The binder covered a surface made of a helix rich in arginine and lysine, an adjoining loop, and strands bearing hydrophobic and charged side chains. This surface belonged to an HNH/Endo VII superfamily nuclease toxins domain-containing protein from Photorhabdus.

Target sequence: MSWIDPLGLAGCNAQFNSRKAALRAAKKDAGIPMVQQPSHVELVPLTDRNGRNILGENHLPIKTREYTFTRPNRENIVIQDHSPGHIYGPPGTPGNQGPHFNVRPIGDTRNGSVAGTLEHYSF

Starting minibinder, 68 residues: MRYTAAQIRAVVERQGRRTILSDKDDLTYVFDGTTVKIFDRKRPPREVPATVEEIVRLLAANDFDLFD

Computed backbone of the complex, before any changes:
Amino acid sequence: MSWIDPLGLAGCNAQFNSRKAALRAAKKDAGIPMVQQPSHVELVPLTDRNGRNILGENHLPIKTREYTFTRPNRENIVIQDHSPGHIYGPPGTPGNQGPHFNVRPIGDTRNGSVAGTLEHYSF
Amino acid sequence: MRYTAAQIRAVVERQGRRTILSDKDDLTYVFDGTTVKIFDRKRPPREVPATVEEIVRLLAANDFDLFD
């Protein structure tokens, strides 16, 4: 897989054989030791790019899981667990992604990026 | 790499807290030594009593590395 963004990793994706492999890669890229446990786990609503809740078959918001990790001398990060994926746009667009993790800074979990990490860790 | 129940128990007891991502049932468990908080995407998180032995079984049933 070639990687051609000379300015960084923004917009880059990778595919993994399992959810656990994707999680390990996300932690590695964010500088989180493999043995480190999340400091916090939370359910949050899955939203489209406009911040609107995406509803499930029971007409309630679909939830995702967020795993917060502390980092010494750097901003804490959140790994967002989008196991169901999200489909709020045509296939092949950013709004139509299969299962994946995102890595976000705790200060901007919607639009932030963490240096050294990919856009999607798909599984 | 497979671990024995004794090895898993030793690690769980030493950590005192363990997060387990279970792909089989799409749940995340957070064990604190006496209870487990369960994060199910379809309902509010809930806490139930859990023994170390139950957590050992849960870890042994999932493809995990004790040092991940």

All structures and effects on binding were computed predictions, not measurements. Each mutant was made from and compared with the template, the best design up to that point. Residues belong to the binder unless marked as the target's.

With F39I installed, the binder was predicted to be far inferior. F39, in strand 3, had rested against target V41, E42 and R65, with a backbone hydrogen bond to the last. The mutant could not be placed reliably, so its contacts were unknown.

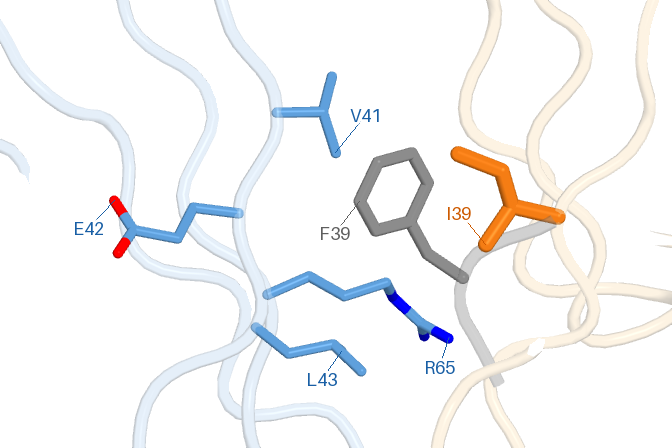
F39I laid onto the template's pose, with the old side chain gray, the new one orange and target V41, E42, L43 and R65 blue. Only one of the repeated predictions is pictured each time, with dashes for its possible hydrogen bonds; the text goes by what most predictions agree on, which may be fewer bonds.

D63S was predicted to be binding-neutral. This loop position lost its backbone hydrogen bond to target K20, and D65 its salt bridge to target R24, suggesting that both were dispensable.

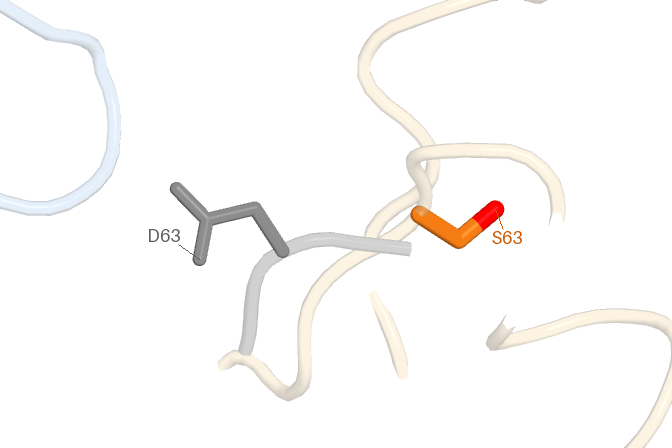
D63S, with the template laid onto the mutant's pose and no target residue near enough to draw.

The predicted effect of R17Q on binding was favorable. The loop arginine had only grazed target Q37, whereas glutamine hydrogen-bonded to the backbone of target P38. V11 and Q15 in helix 1 also engaged that target loop, which may have contributed. This mutant became the template.

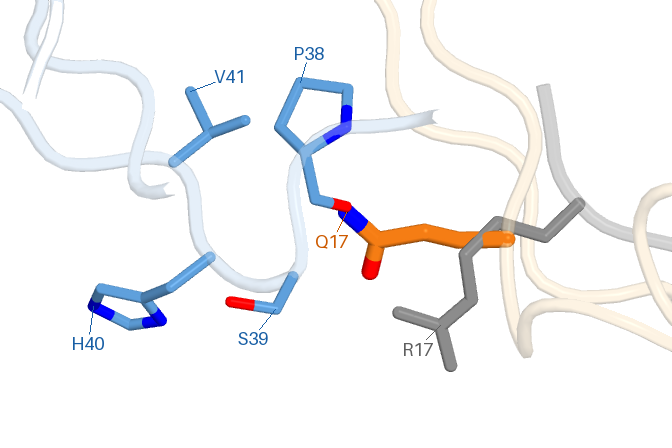
R17Q beside target P38, S39, H40 and V41.

With F39P installed, the modelled binder was far inferior and had no dependable pose. Proline lacks an amide hydrogen and may have distorted strand 3, besides removing the ring that lay against target V41, E42, L43 and R65.

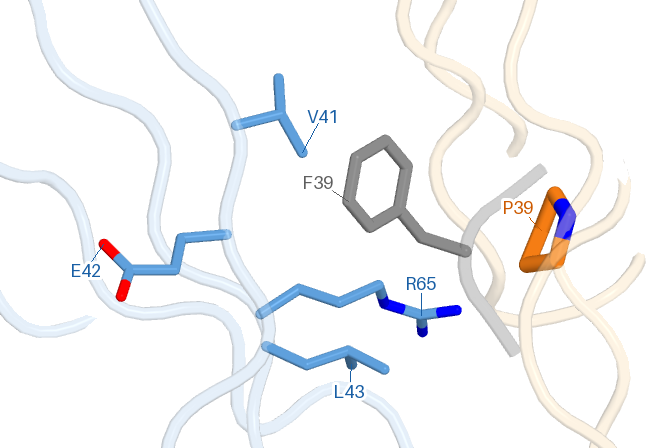
F39P laid onto the template's pose, near target V41, E42, L43 and R65.

V11S/D26Y/V30W/D40F was a large loss for predicted binding. V11 had contacted target Q37, D26 had formed a salt bridge with target R65, V30 had met target V41, and D40 had brushed target L43. No reliable pose emerged, and no single edit could be blamed.

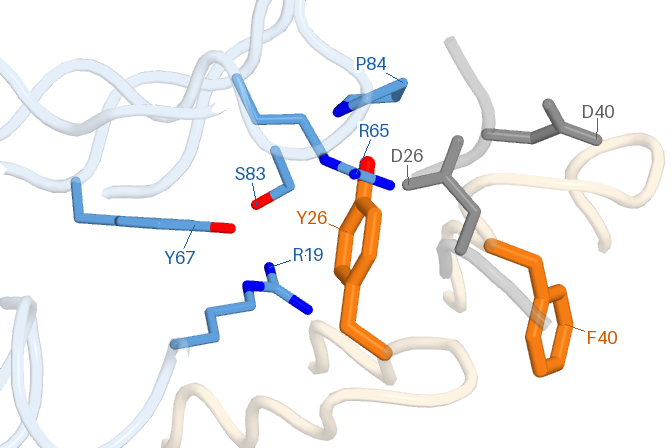
D26Y and D40F laid onto the template's pose, near target R19, R65, Y67 and P84.

The computed effect of R18P on binding was detrimental. Either residue at this strand 1 position only skimmed target Q37, but Q15 lost its contacts with target V35, Q36 and Q37. Proline probably acted by altering the local backbone.

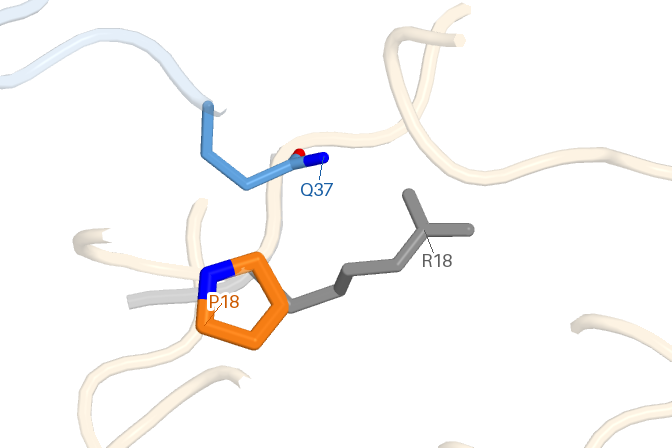
R18P beside target Q37.

With L66T installed, the binder was predicted to be superior. The loop leucine had packed against target R19, K20 and L23; threonine made only glancing contact. The smaller residue may have made room around target R19, which gained a salt bridge from D65 and a backbone hydrogen bond from L21. The edit was carried forward.

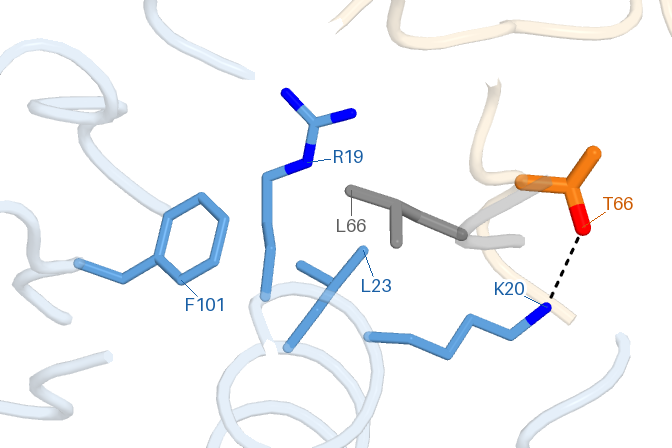
L66T among target R19, K20, L23 and F101.

T19V was a large loss for modelled binding. In strand 1, valine kept threonine's backbone hydrogen bond to target Q37 and packing with target P38, and also reached target V41. However, L21 and F39 lost their backbone hydrogen bonds to target R19 and R65, respectively, suggesting an unfavorable shift of the sheet.

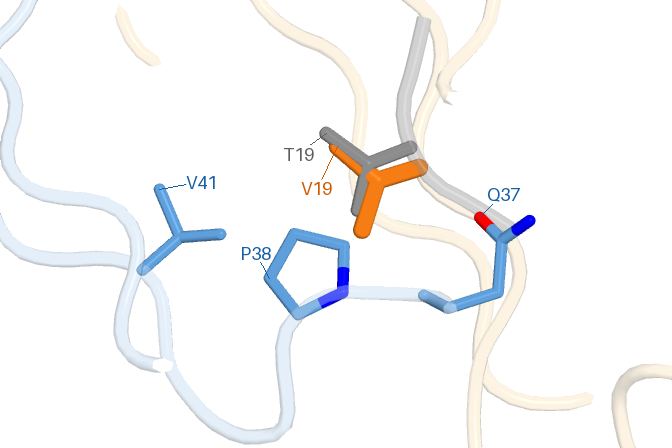
T19V near target Q37, P38 and V41.

The predicted effect of L21F/D40A/D63N/D65K on binding was strongly detrimental, and the mutant's placement was uncertain. L21 had fitted against target R19 and Y67, and D65 had paired with that arginine, while D40 and D63 had made little contact. Crowding at 21 or charge repulsion at 65 was plausible, but neither was isolated.

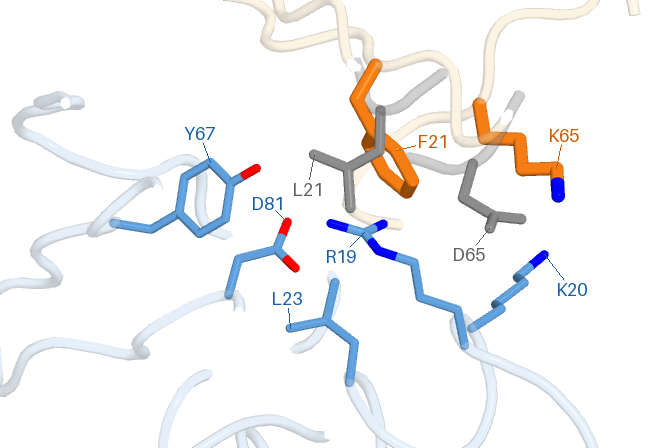
L21F and D65K near target R19, K20, L23 and Y67.

With F39W installed, the computed binder was far inferior and lacked a trustworthy pose. The larger ring may not have fitted where phenylalanine met target V41, E42 and R65.

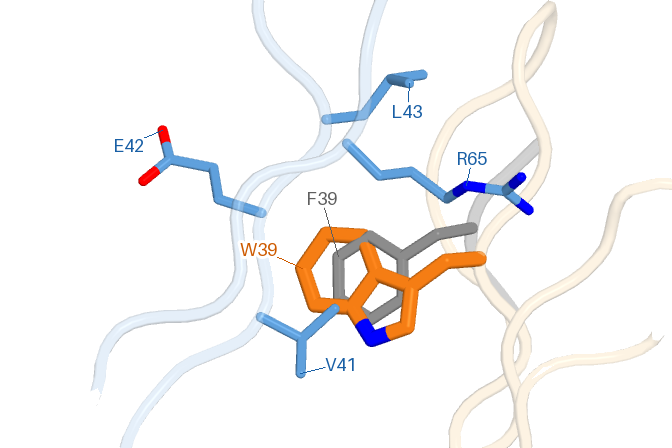
F39W beside target V41, E42, L43 and R65.

R18F was modelled as binding-neutral. Like arginine, phenylalanine scarcely reached target Q37. Elsewhere, a new salt bridge between D68 and target K20 may have offset the lost backbone hydrogen bond between F39 and target R65.

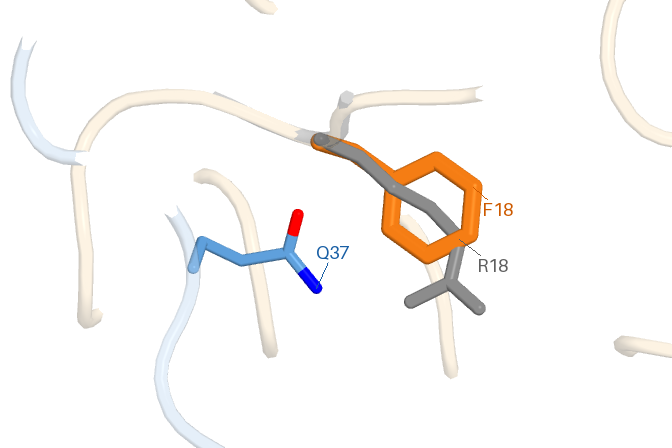
R18F beside target Q37.

The computed effect of Y3F/V11E/R18H/D68L on binding was strongly detrimental. Contacts at 3, 11 and 18 changed little, but the terminal residue gave up backbone hydrogen bonds to target K20 and R24 for faint contact with target M34, V35 and Q37. L21 and F39 also lost backbone hydrogen bonds. The edits' contributions could not be separated.

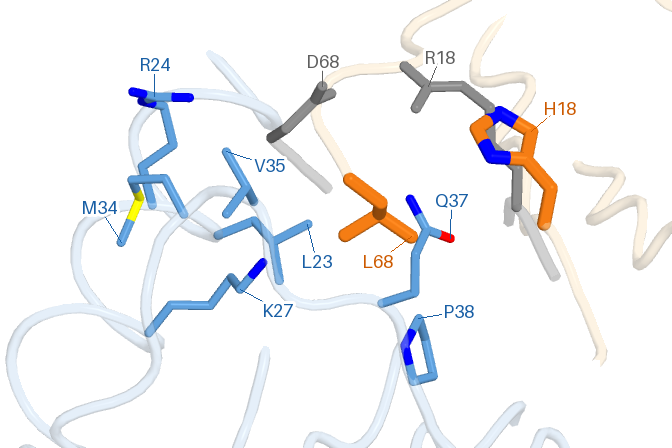
D68L and R18H near target R24, K27, M34, V35 and Q37.

With Q17R/R18F/T19V/R41P installed, the binder was predicted to be superior. R17 retained the hydrogen bond to the backbone of target P38 and added packing with target S39; contacts at 18 and 19 were unchanged. In a loop, P41 lay against target K63 and R65, removing a positive charge from beside the latter. Relieved repulsion may have helped, although no edit could be credited alone. All four entered the template, including the individually harmful T19V.

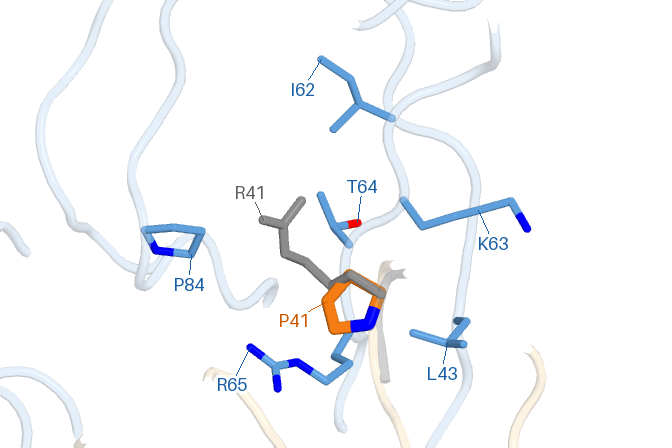
R41P among target L43, K63, R65 and P84.

Q15T/L21A/P49E/F67L was a large loss for predicted binding. T15 lacked glutamine's hydrogen bonds to the backbone of target V35 and Q37, A21 hardly reached target R19 and Y67, and L67 lost the ring's contact with target F69. Position 49 stayed off the interface. Any of the three smaller side chains could have been responsible.

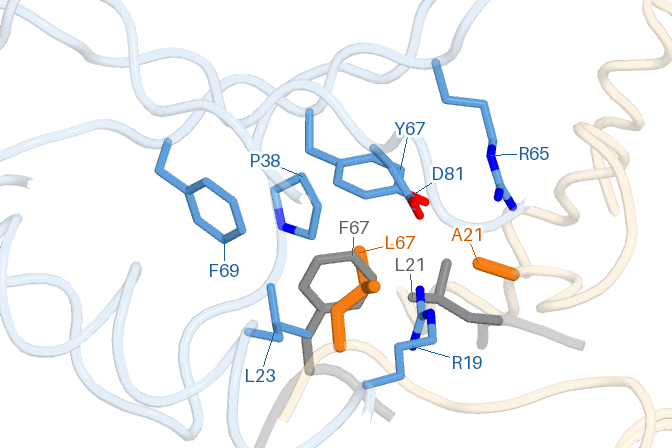
F67L and L21A near target R19, L23, P38, Y67 and F69.

The modelled effect of L27E on binding was neutral. Both residues at this loop position merely brushed target R65, and a new salt bridge between D23 and target R19 brought no evident benefit.

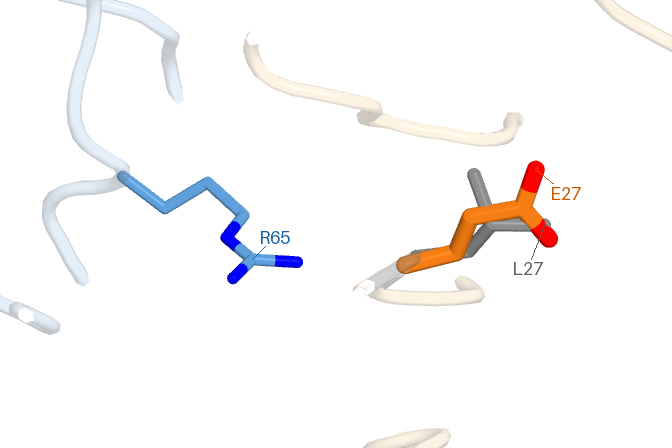
L27E beside target R65.

With T66L installed, the binder was predicted to be equivalent, and T66 was kept. Leucine lost threonine's hydrogen bonds to target K20, while D23 paired with target R19 and F67 gained a backbone hydrogen bond to target Q37. Such compensation might explain why threonine's earlier advantage did not recur.

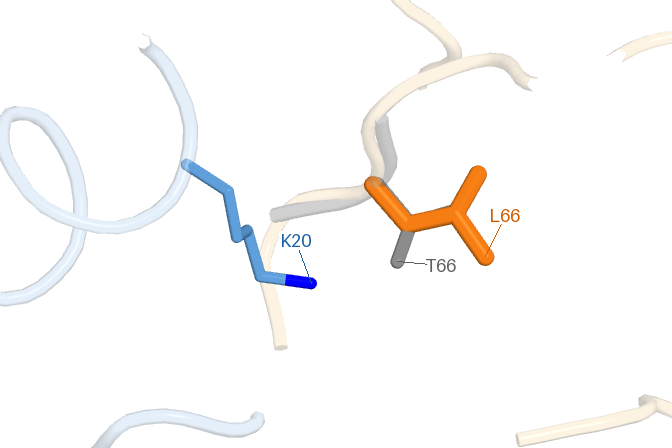
T66L beside target K20.

R17D was a large loss for computed binding. Contacts with target P38 and S39 disappeared, as did the backbone hydrogen bonds of L21 and S22 to target R19. Unlike arginine and glutamine, aspartate has a short side chain with no hydrogen-bond donor, which probably left it unable to engage the target backbone.

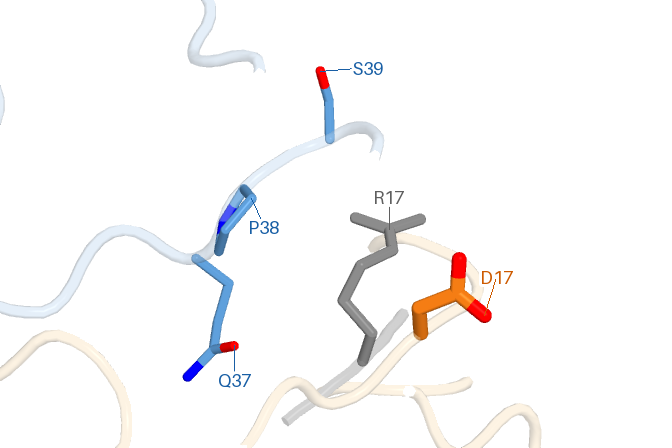
R17D near target Q37, P38 and S39.

The predicted effect of F39V on binding was neutral. Valine lost contact with target E42 but still packed against target V41, L43 and R65. The contacts did not explain why it was tolerated when isoleucine was not, although the templates differed.

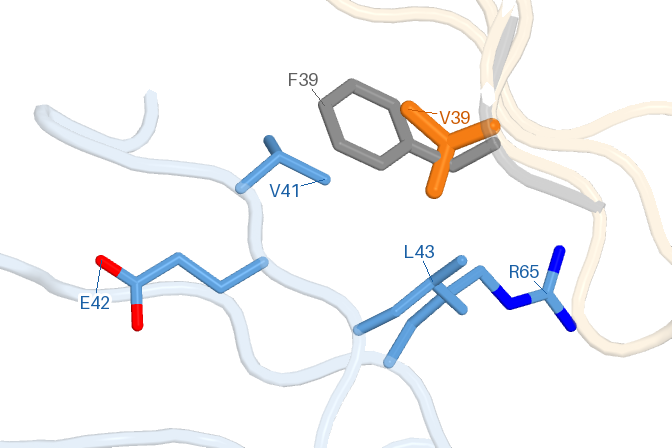
F39V beside target V41, E42, L43 and R65.

With V11K/D26M/D40A/D65Q installed, the modelled binder was inferior. M26 and Q65 kept some contact but lost the salt bridges to target R65 and R19, respectively. K11 only grazed target Q37, where valine had packed, and position 40 remained peripheral. Poorer charge pairing was a plausible but unisolated cause.

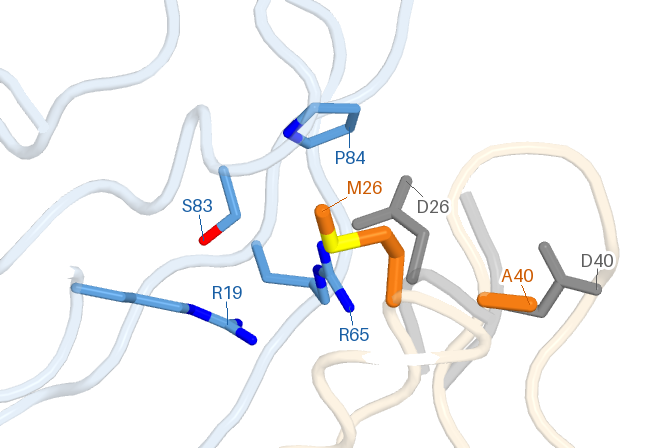
D26M and D40A near target R19, R65, S83 and P84.

The best design overall was the template produced by Q17R/R18F/T19V/R41P. It differed from the start by R18F/T19V/R41P/L66T and was predicted to bind far better, with a confidently modelled interface.

Final sequence: MRYTAAQIRAVVERQGRFVILSDKDDLTYVFDGTTVKIFDPKRPPREVPATVEEIVRLLAANDFDTFD

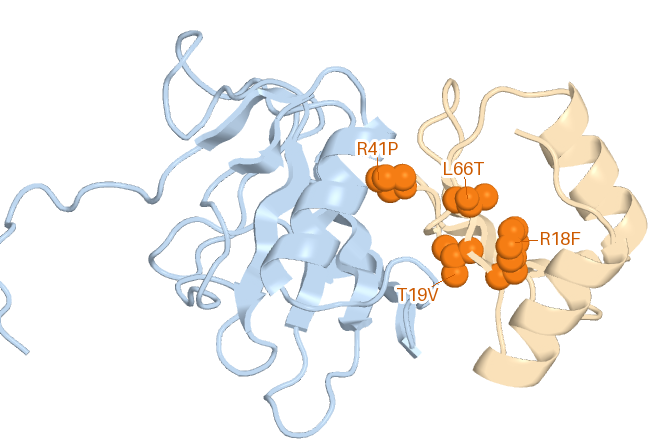
The final complex, with the target pale blue, the binder pale orange and side chains differing from the start as orange spheres.

The predictions favored a binder that met this target's basic residues with acidic ones and covered its strands with hydrophobic side chains. D26, D65 and D68 paired with target R65, R19 and K20, while L21, V30 and F67 supplied packing, although these six were edited only in combination. Position 39, over target V41 and L43, accepted phenylalanine or, in the final template, valine. The backbone of the target loop from V35 to P38 appeared to suit long hydrogen-bond donors: glutamine at 15, and glutamine or arginine at 17. Threonine at 66 matched or bettered leucine, whereas V19 and P41 were favored only as part of a joint change. The predictions argued against aspartate at 17, proline at 18, T19V alone, and isoleucine, proline or tryptophan at 39, as well as combinations that removed the interface's acidic residues or shortened its packing side chains.